# Designing a minibinder against 8-oxo-dGTP diphosphatase

The target is 8-oxo-dGTP diphosphatase from Olsenella.

Target sequence: MAETIHVVAAIIERNGRVFCAQRGCGALAGGWEFPGGKVEPGETAESALRREVREELGCKLSTMWYLDTVDYDYPDFHLHMDCYVATLAEGEEPQSLEHRDTRWMGRDDLMSVEWLPADRGLVMGLGVAWEEIFSVAHL

Starting binder: DEEEEEEEDLAMYRKLAAKYQRRFNRYLRRFKRNAEEGADDEELEELLKRIERYAIILVAIARAIAELEARQ

The predicted pose of the binder on its target:
Amino acid sequence: MAETIHVVAAIIERNGRVFCAQRGCGALAGGWEFPGGKVEPGETAESALRREVREELGCKLSTMWYLDTVDYDYPDFHLHMDCYVATLAEGEEPQSLEHRDTRWMGRDDLMSVEWLPADRGLVMGLGVAWEEIFSVAHL
Amino acid sequence: DEEEEEEEDLAMYRKLAAKYQRRFNRYLRRFKRNAEEGADDEELEELLKRIERYAIILVAIARAIAELEARQ
Repeated sequence: MAETIHVVAAIIERNGRVFCAQRGCGALAGGWEFPGGKVEPGETAESALRREVREELGCKLSTMWYLDTVDYDYPDFHLHMDCYVATLAEGEEPQSLEHRDTRWMGRDDLMSVEWLPADRGLVMGLGVAWEEIFSVAHL
Repeated sequence: DEEEEEEEDLAMYRKLAAKYQRRFNRYLRRFKRNAEEGADDEELEELLKRIERYAIILVAIARAIAELEARQ
């Protein structure tokens, strides 16, 4: 029975772009993802997301709302990833503290990089419903 | 090739639509239940905002599906 790993991911939007990061190490190194990480015992998803973004990017989030959950089977574990659309607190600028590369990508740039297998459907959904997900009028 | 990519896109969009439909249905049921239990207006309005958000995402996906199907 494969272990389930509960992670959170922040889809950080700013000025019509989303913040994307390339993994630097591990079995999935080189693949692109959204910032985030494991939810620790006793921690809420929101608390985990704020902690991980602070650790990886040196930033404080402002708003976040739950978008979707990705369930994906890797060979050695099952990924359960809760995905949030988020914004940065005023004046914050992400730093690449743990990633090989980072980019702010617009709608038309998303497919210019190689996403981790688990993230591909999420990214396609962002591309197809970009205005609906990121429009200021409904958030 | 281009046609094969369109079939893969269509399959993914249908999967995404199913996921967002499930979220929409879940929030709608929660709204109905909370309204029956006497939840205040602010709580109900927040649920309605979430329901509306998923509804407009579903419309965007449905348009993409319809466009791909029309090209077959």

All structures here are computed rather than measured, as is every verdict on whether a swap strengthens, weakens or maintains binding.

## The target strand from Trp65 to Thr69

Trial 1 makes the swaps p.Arg23Asn and p.Ala62Lys. Arg23, in the binder's first helix, rests against target Tyr66 and hydrogen-bonds to it, while Ala62, in the second helix, has no lasting contact. The variant ranks better and becomes the best design so far, carrying both swaps forward. Asn23 hydrogen-bonds to target Asp68 and the Leu67 backbone, so a short amide may suit this strand. Lys62 makes no lasting contact, though its contribution is not tested separately.

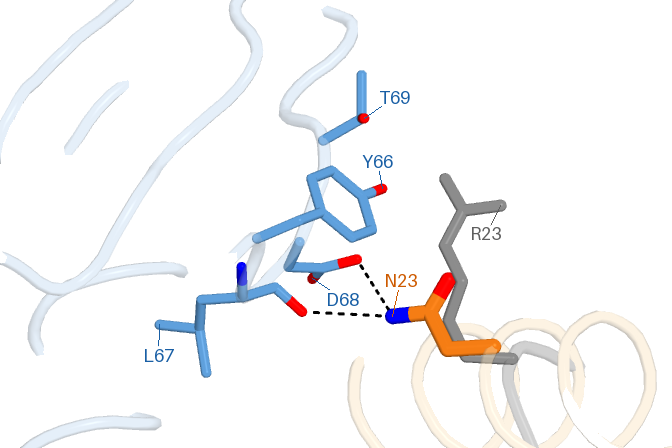
The swap p.Arg23Asn beside target Tyr66, Leu67 and Asp68, with the old side chain gray, the new one orange and target residues blue. Each close-up shows one of several predicted models, with close polar atoms joined by dashes; a bond that most other predictions lack is treated as absent in the text.

Trial 2 combines p.Tyr20Arg and p.Ile57Phe. Binder Tyr20 lies against target Leu67 and Asp68, and Ile57 against target Glu132 and Ile133. Predicted affinity decreases sharply, and the pair is dropped. The model cannot place this binder reliably, so lost aromatic packing at 20 and crowding at 57 are only possible explanations.

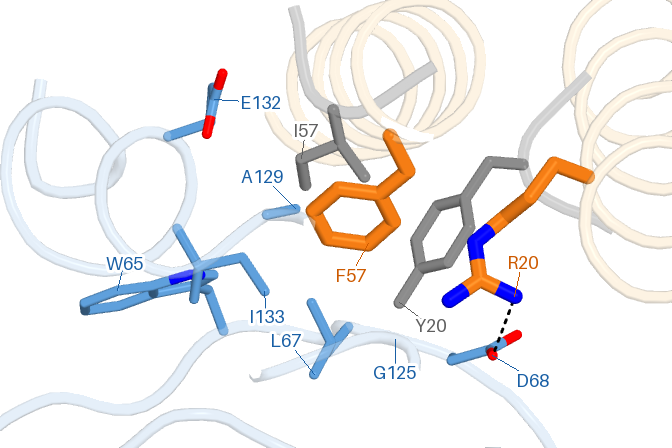
The swaps p.Tyr20Arg and p.Ile57Phe near target Leu67, Asp68, Glu132 and Ile133.

Trial 3 pairs p.Tyr20Lys with p.Tyr54Trp, replacing the ring over target Leu67 and Asp68 and a tyrosine that hydrogen-bonds to the target's Tyr66 backbone. It ranks far worse, and both tyrosines stay. No dependable binding arrangement emerges. Lysine lacks a flat packing face and tryptophan lacks the hydroxyl, and either could matter.

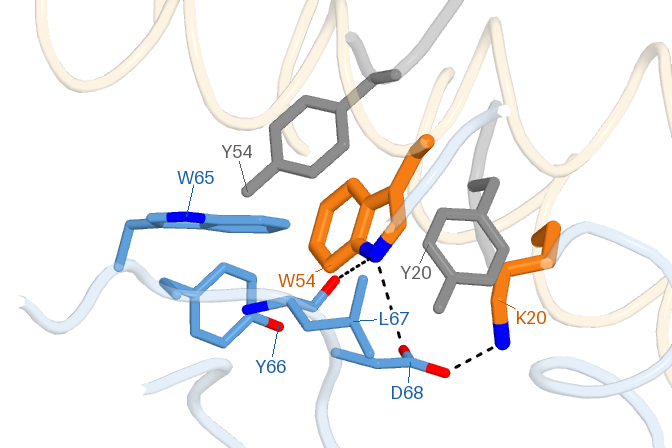
The swaps p.Tyr20Lys and p.Tyr54Trp beside target Trp65 to Asp68.

In trial 4, the swaps are p.Lys19Arg and p.Tyr27Ile. Binder Lys19 leans on target Asp68, forms a salt bridge with it and hydrogen-bonds to the Thr69 backbone. Tyr27 only grazes target Tyr66. The pair is expected to hurt and is not kept. Arg19 retains the salt bridge but loses the backbone bond, and Ile27 has no lasting contact. Positive charge alone may not reproduce lysine's fit.

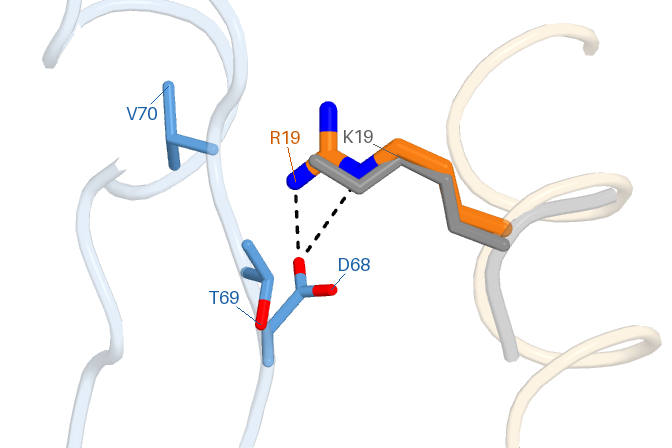
The swap p.Lys19Arg beside target Asp68, Thr69 and Val70.

## Around target Met124 and Trp65

Trial 5 introduces p.Asp9Leu and p.Arg53Trp. Binder Asp9 touches Met124 on a target helix, and Arg53 lies along target Trp65. These swaps are predicted to diminish binding greatly and are discarded. The binder's position becomes too uncertain for contacts to explain why.

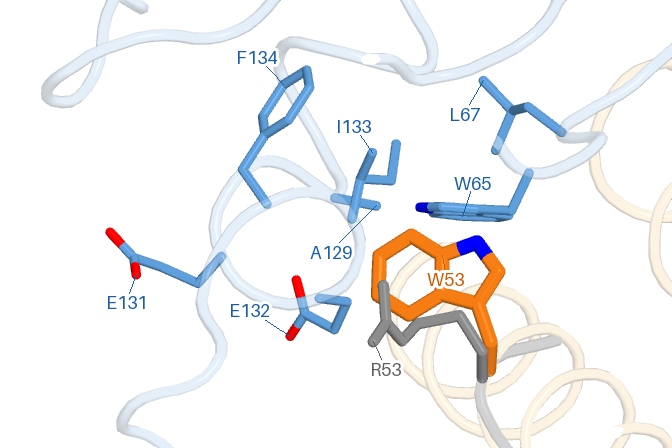
The swap p.Arg53Trp near target Trp65, Leu67 and Ile133, with the variant overlaid on the earlier design's pose.

Trial 6 tests p.Met12Ile and p.Asn23Gln. Binder Met12 covers target Gly121 and Met124, while Asn23 bonds to target Asp68 and the Leu67 backbone. The ranking is essentially unchanged, so neither swap is adopted. Ile12 keeps only Met124, Gln23 turns to pack and hydrogen-bond with target Tyr66, and binder Ala64 meets target Val128. The new contacts may offset those lost.

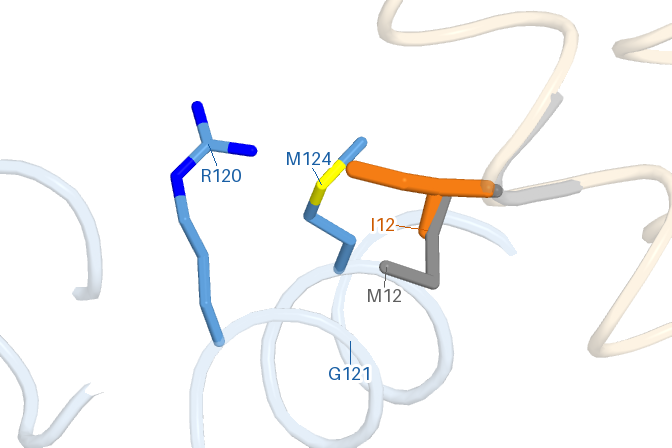
The swap p.Met12Ile beside target Arg120, Gly121 and Met124.

Trial 7 applies p.Tyr20Asn and p.Arg53Val to the binder residues lying over target Leu67 and Asp68 and over Trp65, respectively. Predicted affinity decreases, and the swaps are rejected. Val53 still reaches Trp65, but Asn20 loses hold of the target, and binder Asn23 and Tyr54 lose their bonds to its backbone. The ring at 20 may help seat its neighbors against the strand.

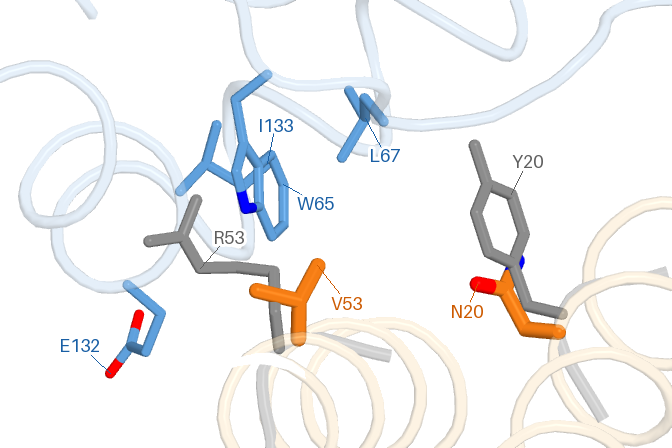
The swaps p.Tyr20Asn and p.Arg53Val near target Trp65, Leu67 and Ile133, with the old binder overlaid on the new pose.

Trial 8 brings together p.Asp9Leu and p.Tyr13Val. Both original residues touch target Met124, and Tyr13 also reaches Val128. The variant ranks worse and is set aside. Leu9 just brushes Met124, Val13 keeps Met124 but misses Val128, and binder Met12 leaves target Gly121. Valine is probably too short to span this hydrophobic patch.

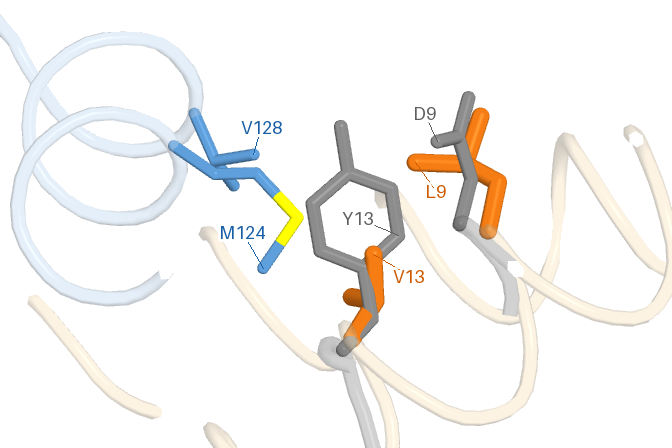
The swaps p.Asp9Leu and p.Tyr13Val beside target Met124 and Val128.

Trial 9 uses p.Asp9Val and p.Tyr54Ile, altering the contact with target Met124 and the hydrogen bond to the target's Tyr66 backbone. The combination is predicted to diminish binding and goes no further. Neither new residue holds a contact, and binder Tyr20 slips off target Leu67. Isoleucine's side chain cannot hydrogen-bond, which plausibly accounts for part of the loss.

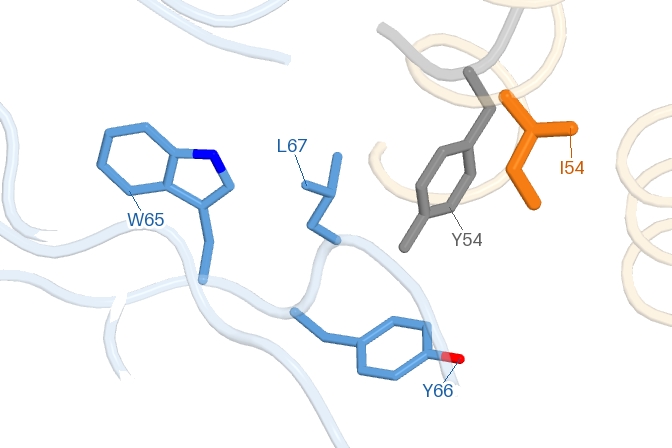
The swap p.Tyr54Ile beside target Trp65, Tyr66 and Leu67.

Trial 10 makes p.Asn23Glu and p.Arg50Asn. Binder Asn23 bonds to target Asp68 and the Leu67 backbone, and Arg50 rests on target Trp65. The swaps are expected to hurt, so both are left behind. Glu23 lies against target Tyr66 without those bonds, and Asn50 loses Trp65. A carboxylate probably makes a poor neighbor for the acidic Asp68.

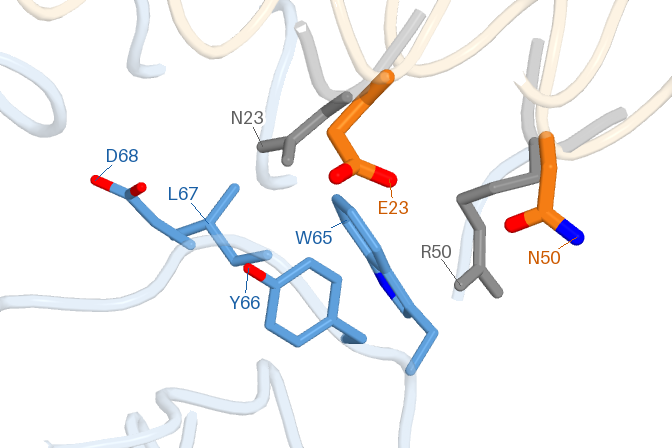
The swaps p.Asn23Glu and p.Arg50Asn beside target Trp65 to Asp68.

## Along the binder's first helix and its neighbors

Trial 11 joins p.Tyr20Asn with p.Tyr54Trp, changing the ring on target Leu67 and Asp68 and the hydrogen bond to the target's Tyr66 backbone. It ranks far worse and is discarded, with no trustworthy model of the complex. Asn20 did less harm in trial 7, which hints that Trp54 adds to the damage, although the accompanying swaps differ.

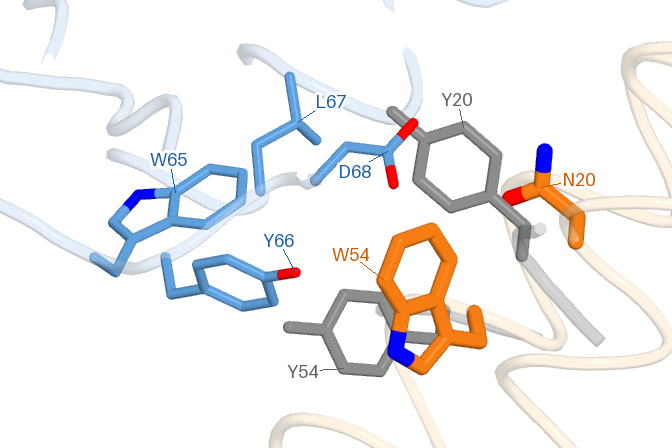
The swaps p.Tyr20Asn and p.Tyr54Trp beside target Trp65 to Asp68.

Trial 12 combines p.Met12Ile, at the contact with target Gly121 and Met124, and p.Arg50Lys, at the contact with target Trp65. Predicted affinity holds roughly steady, and the best design so far is retained. Ile12 keeps Met124, while binder Leu16 picks up Gly121. Lys50 loses Trp65 and binder Asn23 loses its hydrogen bonds, suggesting that these contacts are not indispensable.

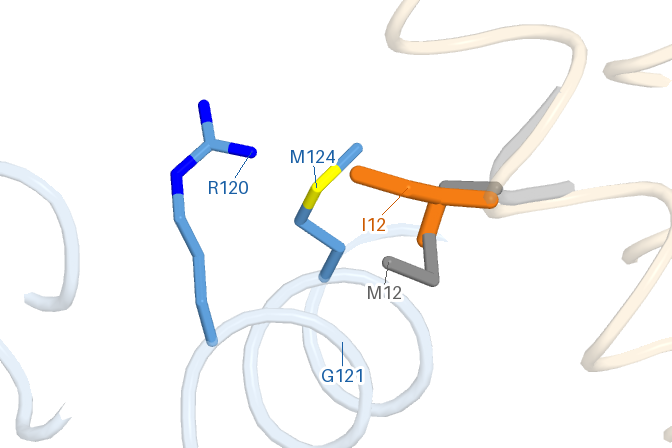
The swap p.Met12Ile next to target Arg120, Gly121 and Met124.

In trial 13, p.Asp9Gly and p.Leu16Ile replace binder residues that both touch target Met124. The design ranks worse and is not kept. Ile16 contacts Met124 and Gly125, but Gly9 makes no lasting contact and binder Met12 leaves target Gly121. Glycine and branched isoleucine are also less favorable in helices than the residues they replace, which may contribute.

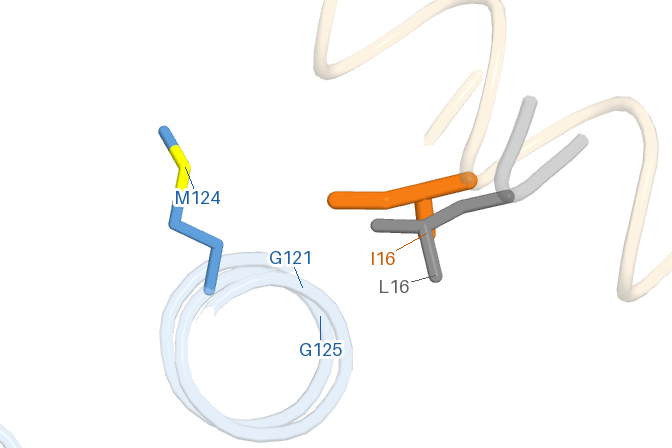
The swap p.Leu16Ile beside target Gly121, Met124 and Gly125.

Trial 14 pairs p.Tyr20Arg with p.Glu52Gly. Binder Tyr20 covers target Leu67 and Asp68, whereas Glu52 only skims target Leu139. Predicted affinity decreases steeply, and both swaps are dropped. Arg20 forms a salt bridge with Asp68 but gives up Leu67, and binder Asn23 loses its bond to the Leu67 backbone. The charge pair apparently cannot make up for the ring, though Gly52, now out of contact, may also loosen the second helix.

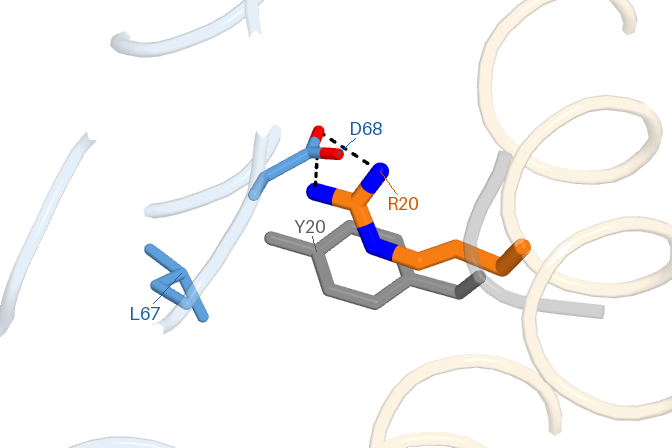
The swap p.Tyr20Arg beside target Leu67 and Asp68.

## The target helix around Ile133, and the binder's outer surface

Trial 15 introduces p.Arg53Tyr and p.Ile56Arg. Binder Arg53 rests on target Trp65, and Ile56 on target Glu132. The pair is predicted to boost binding greatly, and both swaps enter the best design so far. Tyr53 nestles among target Trp65, Leu67, Ile133 and Val136 and hydrogen-bonds to the Ile133 backbone. Arg56 keeps Glu132 and bonds to target Ser135, while binder Tyr54 gains packing on Leu67. Tyrosine seems to fill a hydrophobic pocket between strand and helix, with arginine suiting its polar rim, but their contributions cannot be separated.

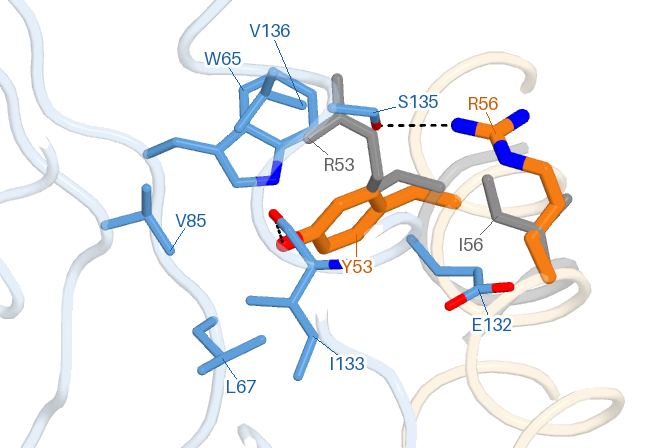
The swaps p.Arg53Tyr and p.Ile56Arg among target Trp65, Leu67, Glu132, Ile133, Ser135 and Val136.

Trial 16 makes p.Tyr53Trp and p.Ile57Met. Binder Tyr53 occupies that pocket, and Ile57 touches target Glu132 and Ile133. The variant ranks far worse and is rejected. Trp53 loses Val136 and bonds to the backbone of target Leu67 instead of Ile133. Met57 trades Glu132 for Ala129, and binder Tyr20 comes off the strand. The larger ring may force the binder into a poorer fit.

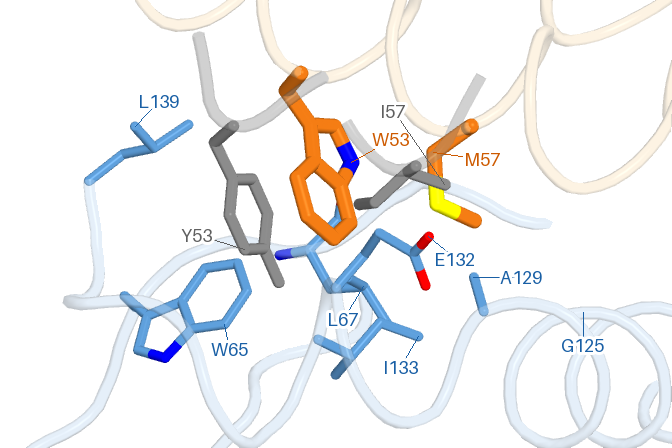
The swaps p.Tyr53Trp and p.Ile57Met among target Trp65, Leu67, Ala129, Glu132 and Ile133.

Trial 17 tests p.Tyr53Arg, again replacing the pocket tyrosine, with p.Ile61Tyr, at a position that only brushes target Val128. The pair is expected to hurt badly and is not adopted. Arg53 reaches only Trp65. Tyr61 lies against target Gly125, Val128 and Ala129 and bonds to the Gly125 backbone, but binder Leu16 loses target Met124. Vacating the pocket is the likely main cost, though Tyr61 may also disturb the first helix.

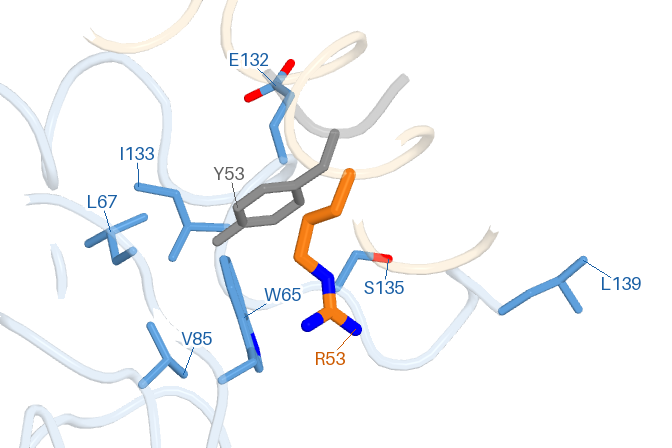
The swap p.Tyr53Arg among target Trp65, Leu67, Glu132 and Ile133.

Trial 18 applies p.Glu2Arg and p.Gln21Thr to first-helix residues with no lasting target contact. The variant ranks about the same, and the swaps are not kept. Neither new residue engages the target, which probably explains the indifference.

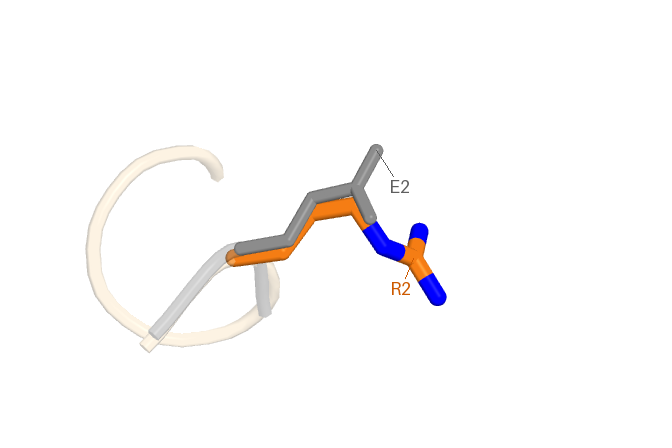
The swap p.Glu2Arg, with no target residue near enough to be drawn.

## What the target wants from a binder

The best design overall comes from trial 15 and carries p.Arg23Asn, p.Arg53Tyr, p.Ile56Arg and p.Ala62Lys. It ranks far better than the starting binder, and its interface is modelled with confidence.

Final binder: DEEEEEEEDLAMYRKLAAKYQRNFNRYLRRFKRNAEEGADDEELEELLKRIEYYARILVAIKRAIAELEARQ

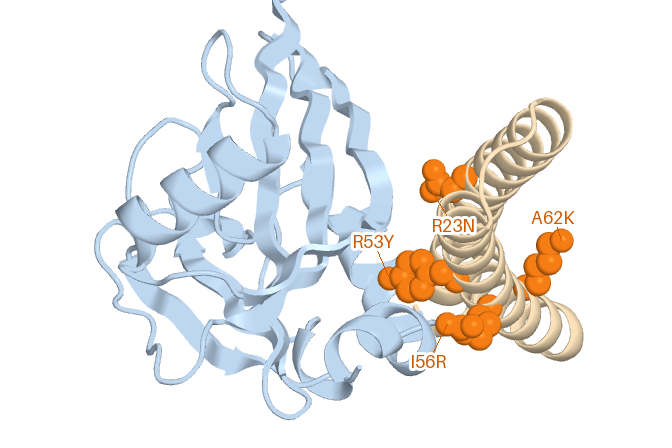
The final complex, with the target pale blue, the binder pale orange and side chains that differ from the start as orange spheres.

Because every trial changes a pair of residues, preferences at single positions are inferences. The predictions favor tyrosine at binder position 53, filling the pocket of target Trp65, Leu67, Ile133 and Val136. Beside it they favor Arg56 reaching target Glu132 and Ser135, with Ile57 against the same helix.

Along the target strand, they favor binder Tyr20 over Leu67 and Asp68, Tyr54 bonding to the backbone, Lys19 pairing with Asp68, and a neutral amide at 23. On the target's Met124 patch, they favor keeping binder Asp9, Tyr13 and Leu16, with either methionine or isoleucine at 12.

The choices to avoid are those found in poorly ranked variants: losing the ring at 13 or 20, tryptophan at 53 or 54, isoleucine at 54, an acid at 23, larger or longer side chains at 57, and glycine within the helices. A new salt bridge or extra contact does not by itself improve the prediction when established packing is lost.